The target was an EthD family reductase.

Target sequence: MFKAIALLTRRADLTREQFIEYYETRHAPLITSLLPPFREYRRNFLEHDDRLAGPDAPAADFDVVSEFVFDDRAGYEAMLAAYAVPDTARRIAADEENFVDRTRTRMYVVETRSTDTGA

Starting minibinder sequence: GEEELRRVIALYRFPARIVLKLMEQFRERAENGEVTPEEARAKEEALRQQMADLMEAYREDRDAIMEEMARQ

A model of the two together, with the target as the first chain:
Amino acid sequence: MFKAIALLTRRADLTREQFIEYYETRHAPLITSLLPPFREYRRNFLEHDDRLAGPDAPAADFDVVSEFVFDDRAGYEAMLAAYAVPDTARRIAADEENFVDRTRTRMYVVETRSTDTGA
Amino acid sequence: GEEELRRVIALYRFPARIVLKLMEQFRERAENGEVTPEEARAKEEALRQQMADLMEAYREDRDAIMEEMARQ
């Protein structure tokens, strides 16, 4: 399994609800239509009003953690190469201009560790 | 205008960084023996072509904006 995450910030003129609606009804379908299939594609929208934080912790400067899961690194690399096709990059960027502050977007490959607690 | 030029530059900067990152990763895998030299060379050639395509697309978009600005 191979995972990447993206941290996206909503446009300042959108509410959280408008951001979620656009992402789920427009952007996520576009992403899945333009890029090779993901093993999993999750969007985790932060509930800023329901956070627990240390007294000096700054507020998050992003609104969603999006997860992209692949069978292996080759799948991730294929997704990156598909994204870098000019027409694909243009279409994704144009769609993001409708709801994302693209100056703040960050993407990371992550090393996932888990513990089975037996629940 | 100038803001449009900044957006076009930013649009192509990210895909270009992706292509460079992929080139670096394949070079490292070849050095570590994780792919054959032939596989690394073929992939590097494809990535070089992809970079050339990105630069051409950037120039086309930049030039279109600059022509529009000159008419105004």
């Amino acid at each position: 399994m191979f995972k990447a995450i993206a941290l996206l910030t909503r446009r300042a003129d959108l509410t959280r609800e408008q951001f979620i609606e656009y992402y789920e009804t427009r952007h996520a379908p576009l992403i899945t239509s333009l890029l090779p299939p993901f093993r999993e594609y999750r969007r985790n929208f932060l509930e800023h009003d329901d956070r627990l934080a240390g007294p000096d912790a700054p507020a998050a400067d992003f609104d969603v953690v999006s997860e992209f899961v692949f069978d292996d690194r080759a799948g991730y690399e294929a997704m990156l190469a598909a994204y870098a096709v000019p027409d694909t990059a243009r279409r994704i960027a144009a769609d993001e201009e409708n709801f994302v502050d693209r100056t703040r977007t960050r993407m990371y490959v992550v090393e996932t560790r888990s513990t089975d607690t037996g629940a | 205008g100038e803001e449009e030029l900044r957006r076009v530059i930013a649009l192509y900067r990210f895909p270009a960084r992706i292509v460079l990152k992929l080139m670096e990763q394949f070079r490292e895998r070849a050095e570590n023996g994780e792919v054959t030299p032939e596989e690394a060379r073929a992939k590097e050639e494809a990535l070089r072509q992809q970079m050339a395509d990105l630069m051409e697309a950037y120039r086309e978009d930049r030039d279109a904006i600059m022509e529009e600005m000159a008419r105004q």

All structures and effects described here came from computation, and none was measured by experiment.

## Design 1: R7K

The R7K variant probably bound more strongly than the starting design and became the reference, the best design so far, on which further substitutions were made. Arg7, in helix 1 of the binder, had only grazed target Glu97, and Lys7 made no consistent contact with the target. Lysine kept a positive charge suited to an acidic neighbour, but the contacts did not explain the gain.

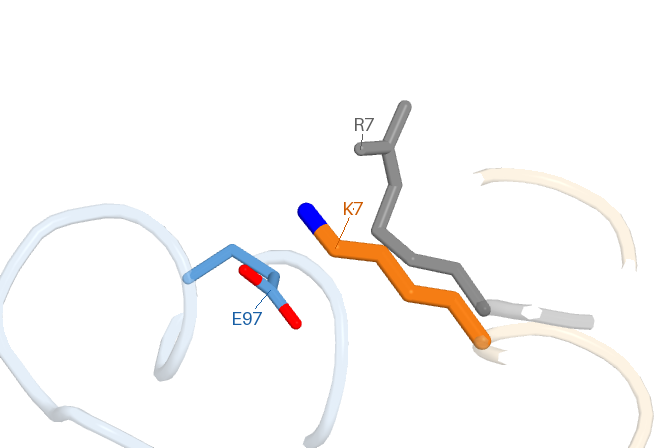
R7K beside target Glu97, with the old side chain in gray, the new one in orange and the target in blue. Each close-up shows one of several predicted models, with close polar atoms joined by dashes; only those that persist from model to model count as bonds in the text.

## Design 2: Y12R/L22V/Q50M

The predicted grip of the Y12R/L22V/Q50M variant on the target loosened greatly. In the reference, Tyr12 of binder helix 1 hydrogen-bonded to target Arg90, and Leu22 lay against target Glu77, Leu80 and Ala81. Gln50, in binder helix 2, hydrogen-bonded to the backbone of target Ala81. The variant could not be placed reliably on the target. Charge repulsion from arginine, the shorter reach of valine and the loss of the glutamine amide were all plausible causes.

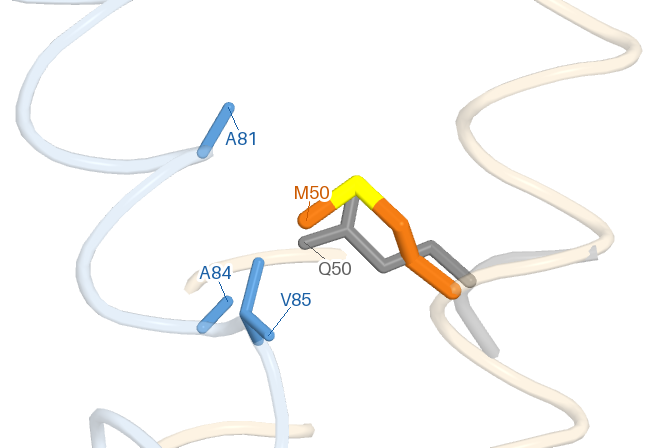
Q50M with target Ala81, Ala84 and Val85.

## Design 3: V19W/L22R/L54M

The V19W/L22R/L54M substitutions severely compromised predicted affinity. Binder Val19 in helix 1 had brushed target Ala84, Leu22 had covered the patch around target Leu80, and Leu54 in helix 2 had rested on target Pro86. No dependable model of the new complex emerged. A bulky indole or a charged group may have fitted this largely nonpolar surface poorly, though the effects could not be separated.

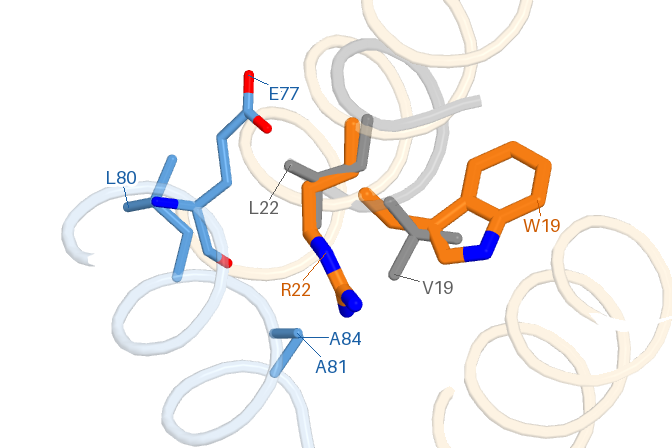
L22R and V19W, superimposed on the reference pose, with target Glu77, Leu80, Ala81 and Ala84.

## Design 4: F14I/A57Y

With F14I/A57Y, computed affinity fell far below that of the reference. Binder Phe14 in helix 1 had leaned on target Tyr83, and Ala57 in helix 2 on target Pro86. The variant's binding mode was uncertain. Isoleucine removed an aromatic partner for Tyr83, while tyrosine may have been too large for a space that had held only a methyl group.

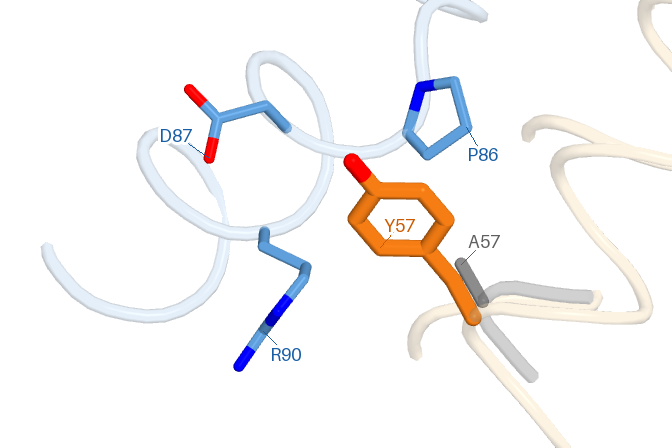
A57Y with target Pro86, Asp87 and Arg90.

## Design 5: R29D

Swapping in R29D was predicted to give a stronger binder, and the substitution was carried forward. Arg29, in binder helix 1, had formed a salt bridge with target Glu77, whereas Asp29 paired with target Arg73. That arginine also gained packing from binder Gln25 and a salt bridge from Glu34 in the binder's loop. These interactions apparently outweighed the cost of placing aspartate near the like charge of target Glu77.

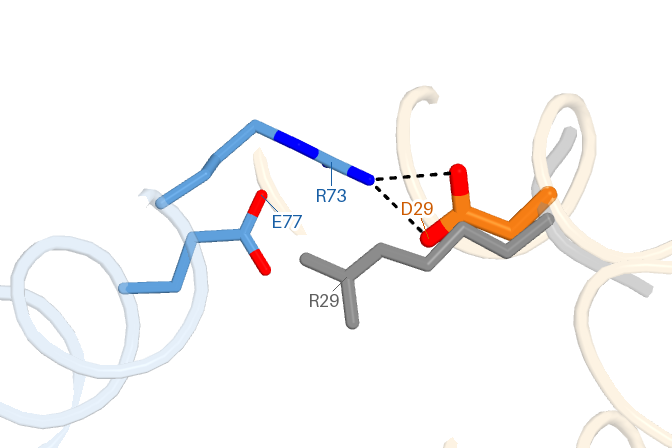
R29D with target Arg73 and Glu77.

## Design 6: F14Q/P15L/L54V

The F14Q/P15L/L54V variant probably bound much more strongly, and it became the reference. Binder Gln14 kept the packing against target Tyr83 and added a hydrogen bond to it. In helix 1, Pro15 had contacted target Tyr83 and Ala84, and Leu15 reached target Ala89 as well. Val54 only skimmed target Ala84 and Pro86, giving up the closer contact of Leu54 with that proline. Binder Leu11 also lost target Ala93, and Glu34 its bridge to target Arg73.

Leucine may have both filled the nonpolar site better and steadied the helix, since it has the backbone NH that proline lacks. The gain, however, could be assigned only to the three substitutions together.

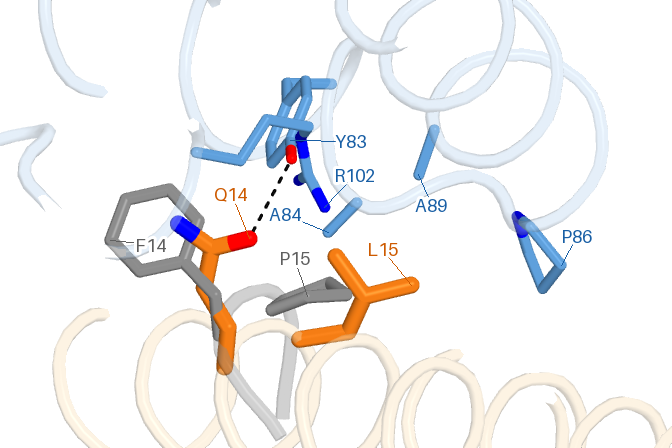
P15L and F14Q with target Tyr83, Ala84, Pro86, Ala89 and Arg102.

## Design 7: R17G

The modelled grip of the R17G variant loosened sharply. Arg17, in binder helix 1, had made no lasting contact with the target, and the variant had no well-defined placement, so lost contacts offered no explanation. Glycine is flexible and a poor helix former, and it may have destabilized the helix that presented much of the binding surface.

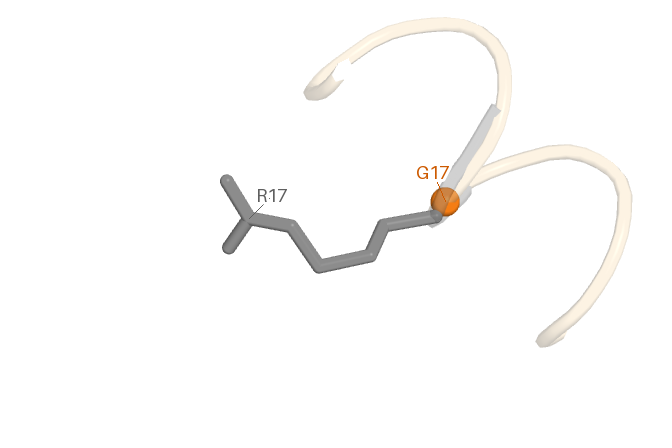
R17G, superimposed on the reference pose, with no target residue near enough to be shown.

## Design 8: D61W

The D61W substitution greatly compromised predicted affinity. Asp61, in binder helix 2, had formed a salt bridge with target Arg90, and with tryptophan there the complex could not be modelled with confidence. This lone change suggested that the ion pair mattered, that the site had no room for an indole, or both.

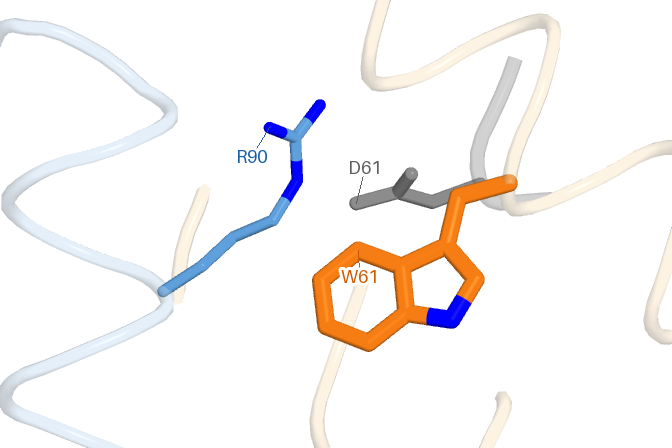
D61W, overlaid on the reference pose, with target Arg90.

## Design 9: L15I/Q50F/D53V

For L15I/Q50F/D53V, computed affinity was much diminished versus the reference. Binder Leu15 had nestled against target Tyr83, Ala84 and Ala89, Gln50 had bonded to the backbone of target Ala81, and Asp53 in helix 2 had lightly touched target Pro86. The new contacts could not be established. Phenylalanine could not replace the amide's hydrogen bond, and β-branched isoleucine may have fitted less well than leucine.

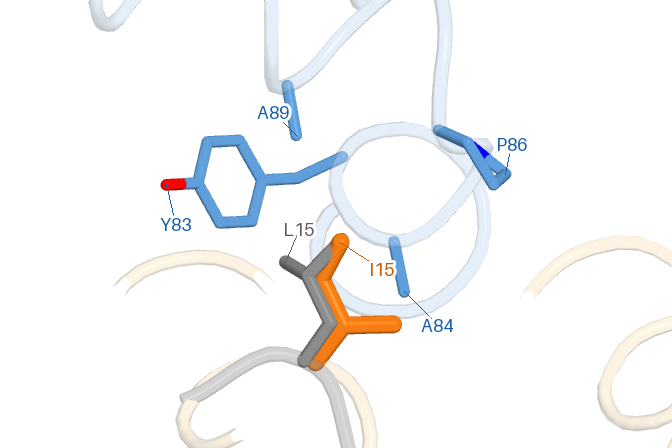
L15I, overlaid on the reference pose, with target Tyr83, Ala84, Pro86 and Ala89.

## Design 10: D53N

Swapping in D53N was expected to leave a roughly equally good binder, and the reference stayed unchanged. Binder Asn53, like the aspartate, made only marginal contact with target Pro86. The negative charge therefore seemed dispensable at this edge of the interface, at least when size and polarity were conserved.

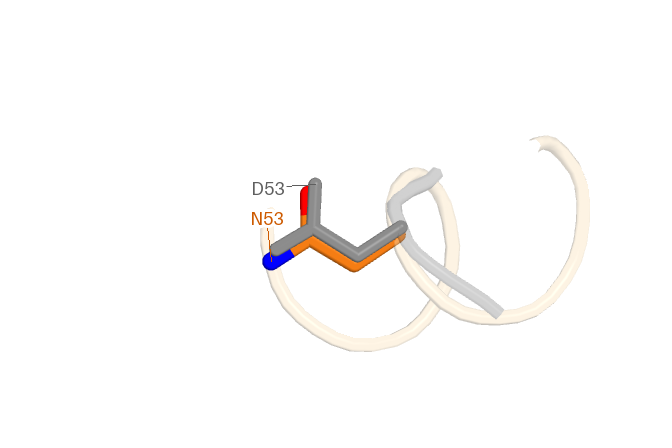
D53N, with no target residue close enough to be drawn.

## Design 11: L15I/I18T/D61N

The L15I/I18T/D61N variant probably bound far less strongly. Ile18, in binder helix 1, had packed against target Leu80 and Tyr83, a turn away from binder Leu15, while Asp61 had paired with target Arg90. No trustworthy arrangement was obtained for the variant. Altered branching at position 15, a smaller and more polar residue at 18 and the loss of charge at 61 could each have contributed.

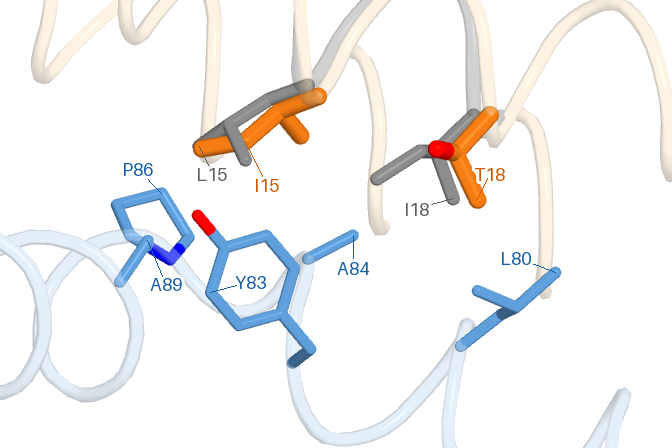
L15I and I18T, superimposed on the reference pose, with target Leu80, Tyr83, Ala84, Pro86 and Ala89.

## Design 12: L11V/L22Y

The predicted grip of the L11V/L22Y variant loosened markedly. In binder helix 1, Leu11 had lain along target Arg90, and Leu22 against target Glu77, Leu80 and Ala81. The variant's position on the target remained unresolved. Valine may have been too short to reach the arginine, or tyrosine too large for the place of Leu22.

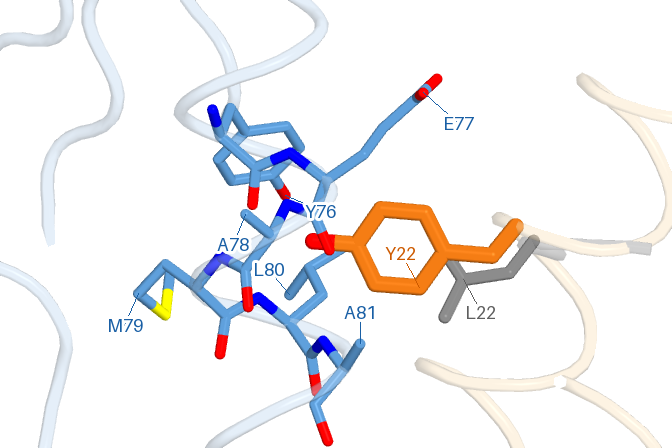
L22Y, overlaid on the reference pose, with target residues Tyr76 through Ala81.

## Design 13: Q25Y/Q50V

The Q25Y/Q50V substitutions heavily compromised modelled affinity. Gln25, in binder helix 1, had rested against target Arg73 and Glu77, and Gln50 had hydrogen-bonded to the backbone of target Ala81. No reliable contacts could be read from the variant. Valine had no side-chain group for that bond, and tyrosine may have crowded the charged patch. As in designs 2 and 9, the role of binder Gln50 was not isolated.

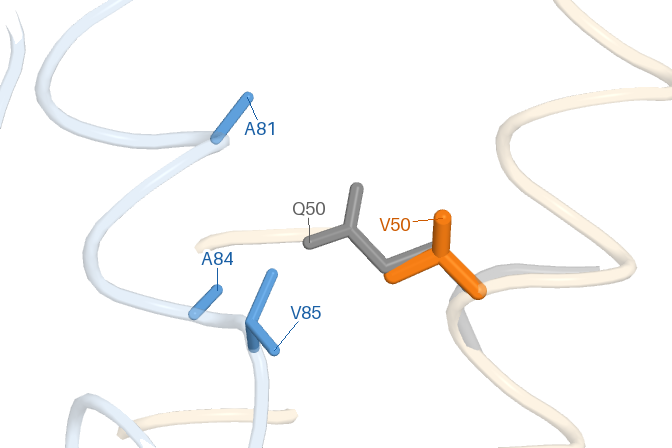
Q50V, superimposed on the reference pose, with target Ala81, Ala84 and Val85.

## Design 14: L11Q/I18L/K21W

With L11Q/I18L/K21W, predicted affinity dropped far below that of the reference. Binder Gln11 exchanged leucine's packing on target Arg90 for hydrogen bonds to target Arg102 and the backbone of target Ala89. Leu18 kept isoleucine's contacts with target Leu80 and Tyr83. Further along helix 1, Lys21 had scarcely reached target Tyr76, whereas Trp21 spread over Tyr76, Glu77 and Leu80. Binder Gln14 stopped packing against target Tyr83.

The contacts did not readily explain so large a loss. The new hydrogen bonds may have failed to repay the cost of removing water from the glutamine amide.

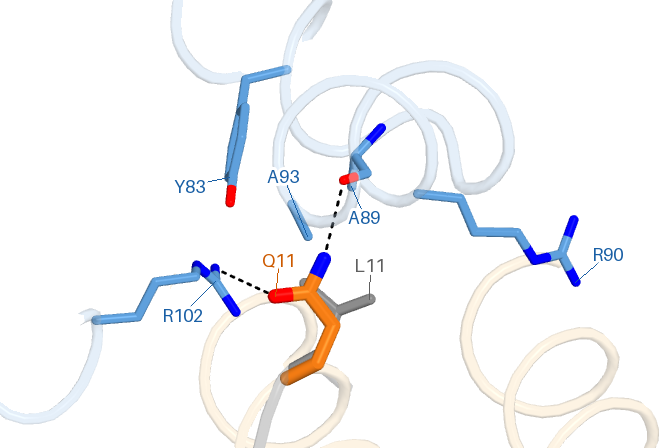
L11Q with target Tyr83, Ala89, Arg90, Ala93 and Arg102.

## Design 15: L15A/I18L

Swapping in L15A/I18L was predicted to leave a much weaker binder. Binder Leu15 had engaged target Tyr83, Ala84 and Ala89, but Ala15 merely grazed Ala84. Leu18 held target Tyr83 but lost Leu80, and binder Gln14 no longer packed against that tyrosine. New contacts from binder Leu11 to target Ala89 and from binder Lys21 to target Leu80 did not compensate. Alanine probably left the nonpolar centre underfilled, although I18L, shared with design 14, may also have been costly.

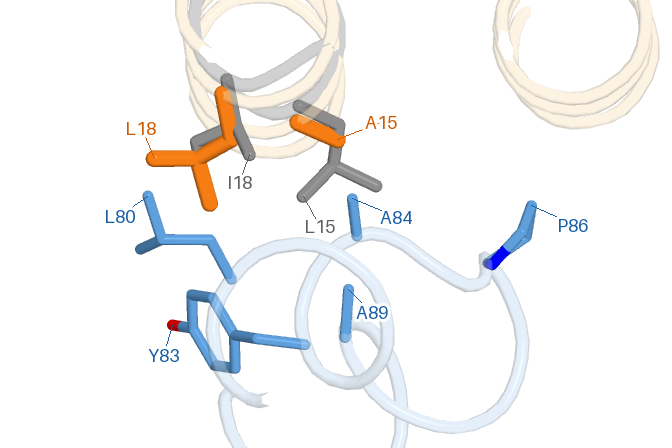
I18L and L15A with target Leu80, Tyr83, Ala84, Pro86 and Ala89.

## Design 16: Q14V

The Q14V variant probably bound about as strongly as the reference and was not carried forward. Binder Gln14 had both hydrogen-bonded to and packed against target Tyr83, whereas Val14 had no persistent target contact. Binder Glu34 regained its salt bridge with target Arg73. Either the contacts at position 14 contributed little, or the restored bridge offset their loss.

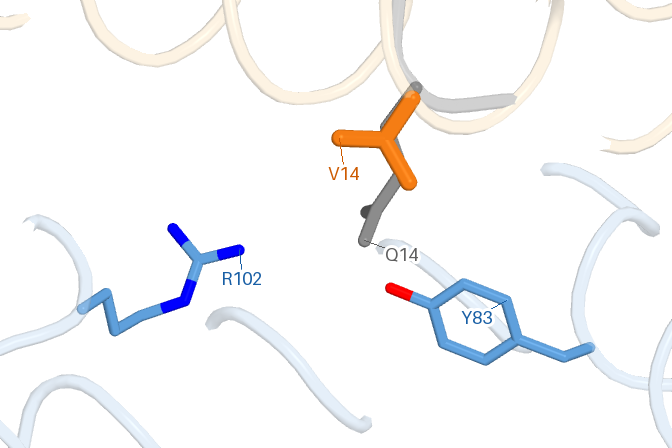
Q14V with target Tyr83 and Arg102.

## Design 17: L15W

The computed grip of the L15W variant loosened drastically. Binder Leu15 had fitted against target Tyr83, Ala84 and Ala89, and tryptophan gave no convincing bound arrangement. The indole was presumably too large. Taken with the alanine and isoleucine variants, both accompanied by other changes, this suggested that the site selected for size and shape as well as hydrophobicity.

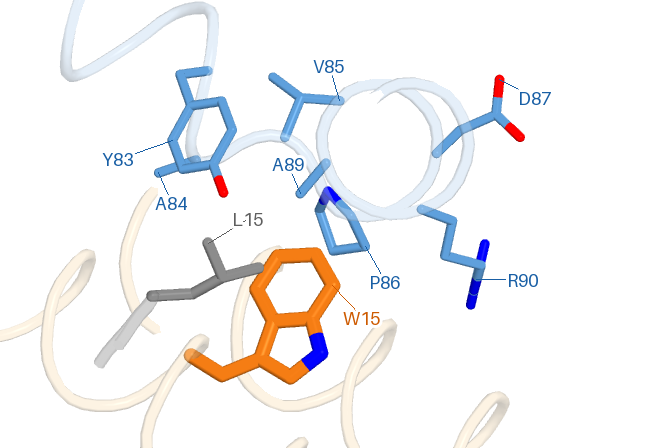
L15W, overlaid on the reference pose, with target Tyr83, Ala84, Val85, Pro86, Asp87, Ala89 and Arg90.

## Design 18: Q14K/F26N

The Q14K/F26N substitutions boosted predicted affinity, and both entered the reference. Binder Lys14 retained glutamine's hydrogen bond and packing with target Tyr83, as suited an aliphatic chain ending in a donor group. At position 26 of binder helix 1, neither phenylalanine nor asparagine engaged the target consistently. Binder Glu34 recovered its salt bridge with target Arg73, but that had also happened in design 16 without a net gain. Holding the bridge and the Tyr83 contacts together may have helped, though neither substitution could be credited alone.

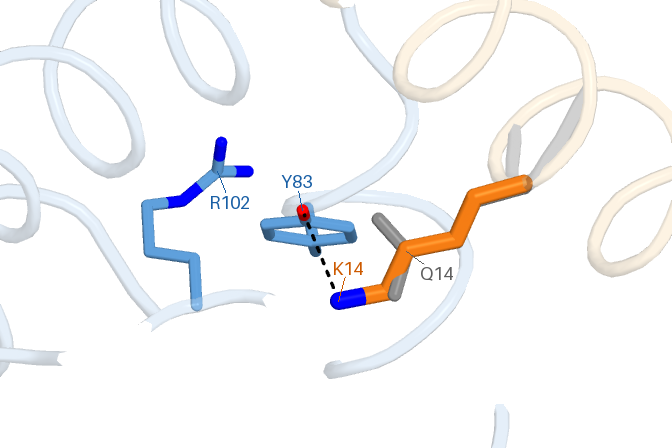
Q14K with target Tyr83 and Arg102.

## Design 19: L22R

For L22R, expected affinity was greatly diminished versus the reference. Binder Leu22 had packed against target Glu77, Leu80 and Ala81, and the arginine variant could not be positioned with any assurance. Although Glu77 offered a possible ionic partner, pressing a long, charged side chain against leucine and alanine probably cost more than such a pairing could return.

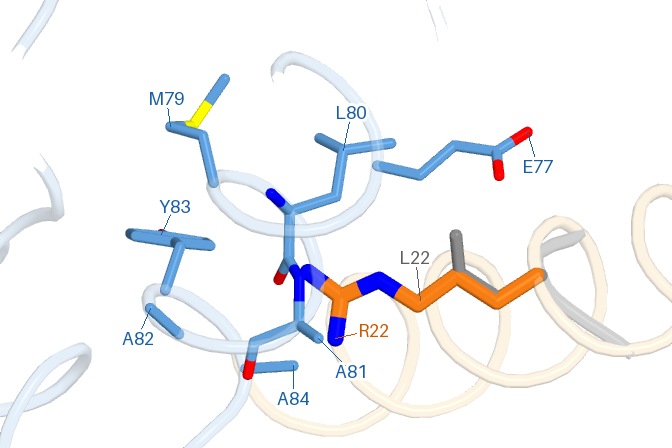
L22R, superimposed on the reference pose, with target Glu77 and Met79 through Ala84.

## The final design and its interface

Design 18 was the best overall. It carried R7K/F14K/P15L/F26N/R29D/L54V relative to the starting design and was predicted to bind far more strongly, through a confidently modelled interface.

Final sequence: GEEELRKVIALYRKLARIVLKLMEQNREDAENGEVTPEEARAKEEALRQQMADVMEAYREDRDAIMEEMARQ

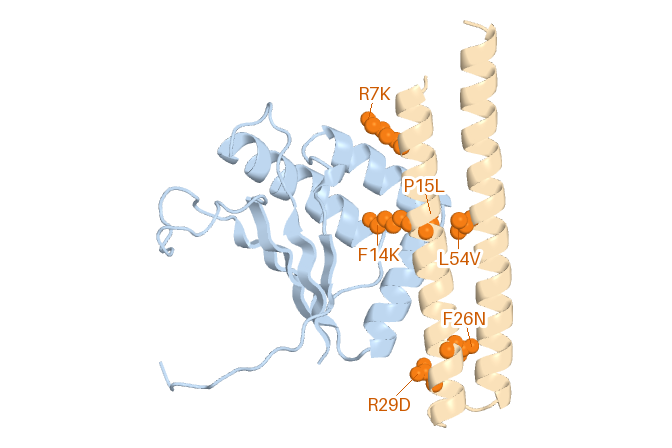
The whole final complex, with the target in pale blue, the binder in pale orange and the side chains that differ from the start as orange spheres.

The predictions favored a row of medium-sized aliphatic side chains on binder helix 1. In the final model, Leu11 lay on target Ala89 and Arg90, Leu15 on target Tyr83, Ala84 and Ala89, Ile18 on target Leu80 and Tyr83, and Leu22 on target Glu77, Leu80 and Ala81. On helix 2, the small Ala57 fitted against target Pro86. The evidence was most direct at positions 15 and 22, where substitutions were tested alone.

Around this core, the predictions favored acidic binder residues facing the target's arginines: Asp29 and Glu34 for Arg73, and Asp61 for Arg90. Hydrogen bonds ran from binder Tyr12 to target Arg90, from Lys14 to target Tyr83 and from Gln50 to the backbone of target Ala81. Binder Lys7 formed a salt bridge with target Glu97 in the final model, although it had not when first introduced. Binder positions 14 and 53 tolerated some variation.

The predictions argued against tryptophan at binder positions 15 and 61, arginine at 22, and glycine at 17, even though that helical position had no steady contact with the target. Less certainly, because the substitutions came in combinations, they disfavored shrinking or reshaping the binder's aliphatic core, enlarging Ala57, or replacing Gln50 with a nonpolar side chain.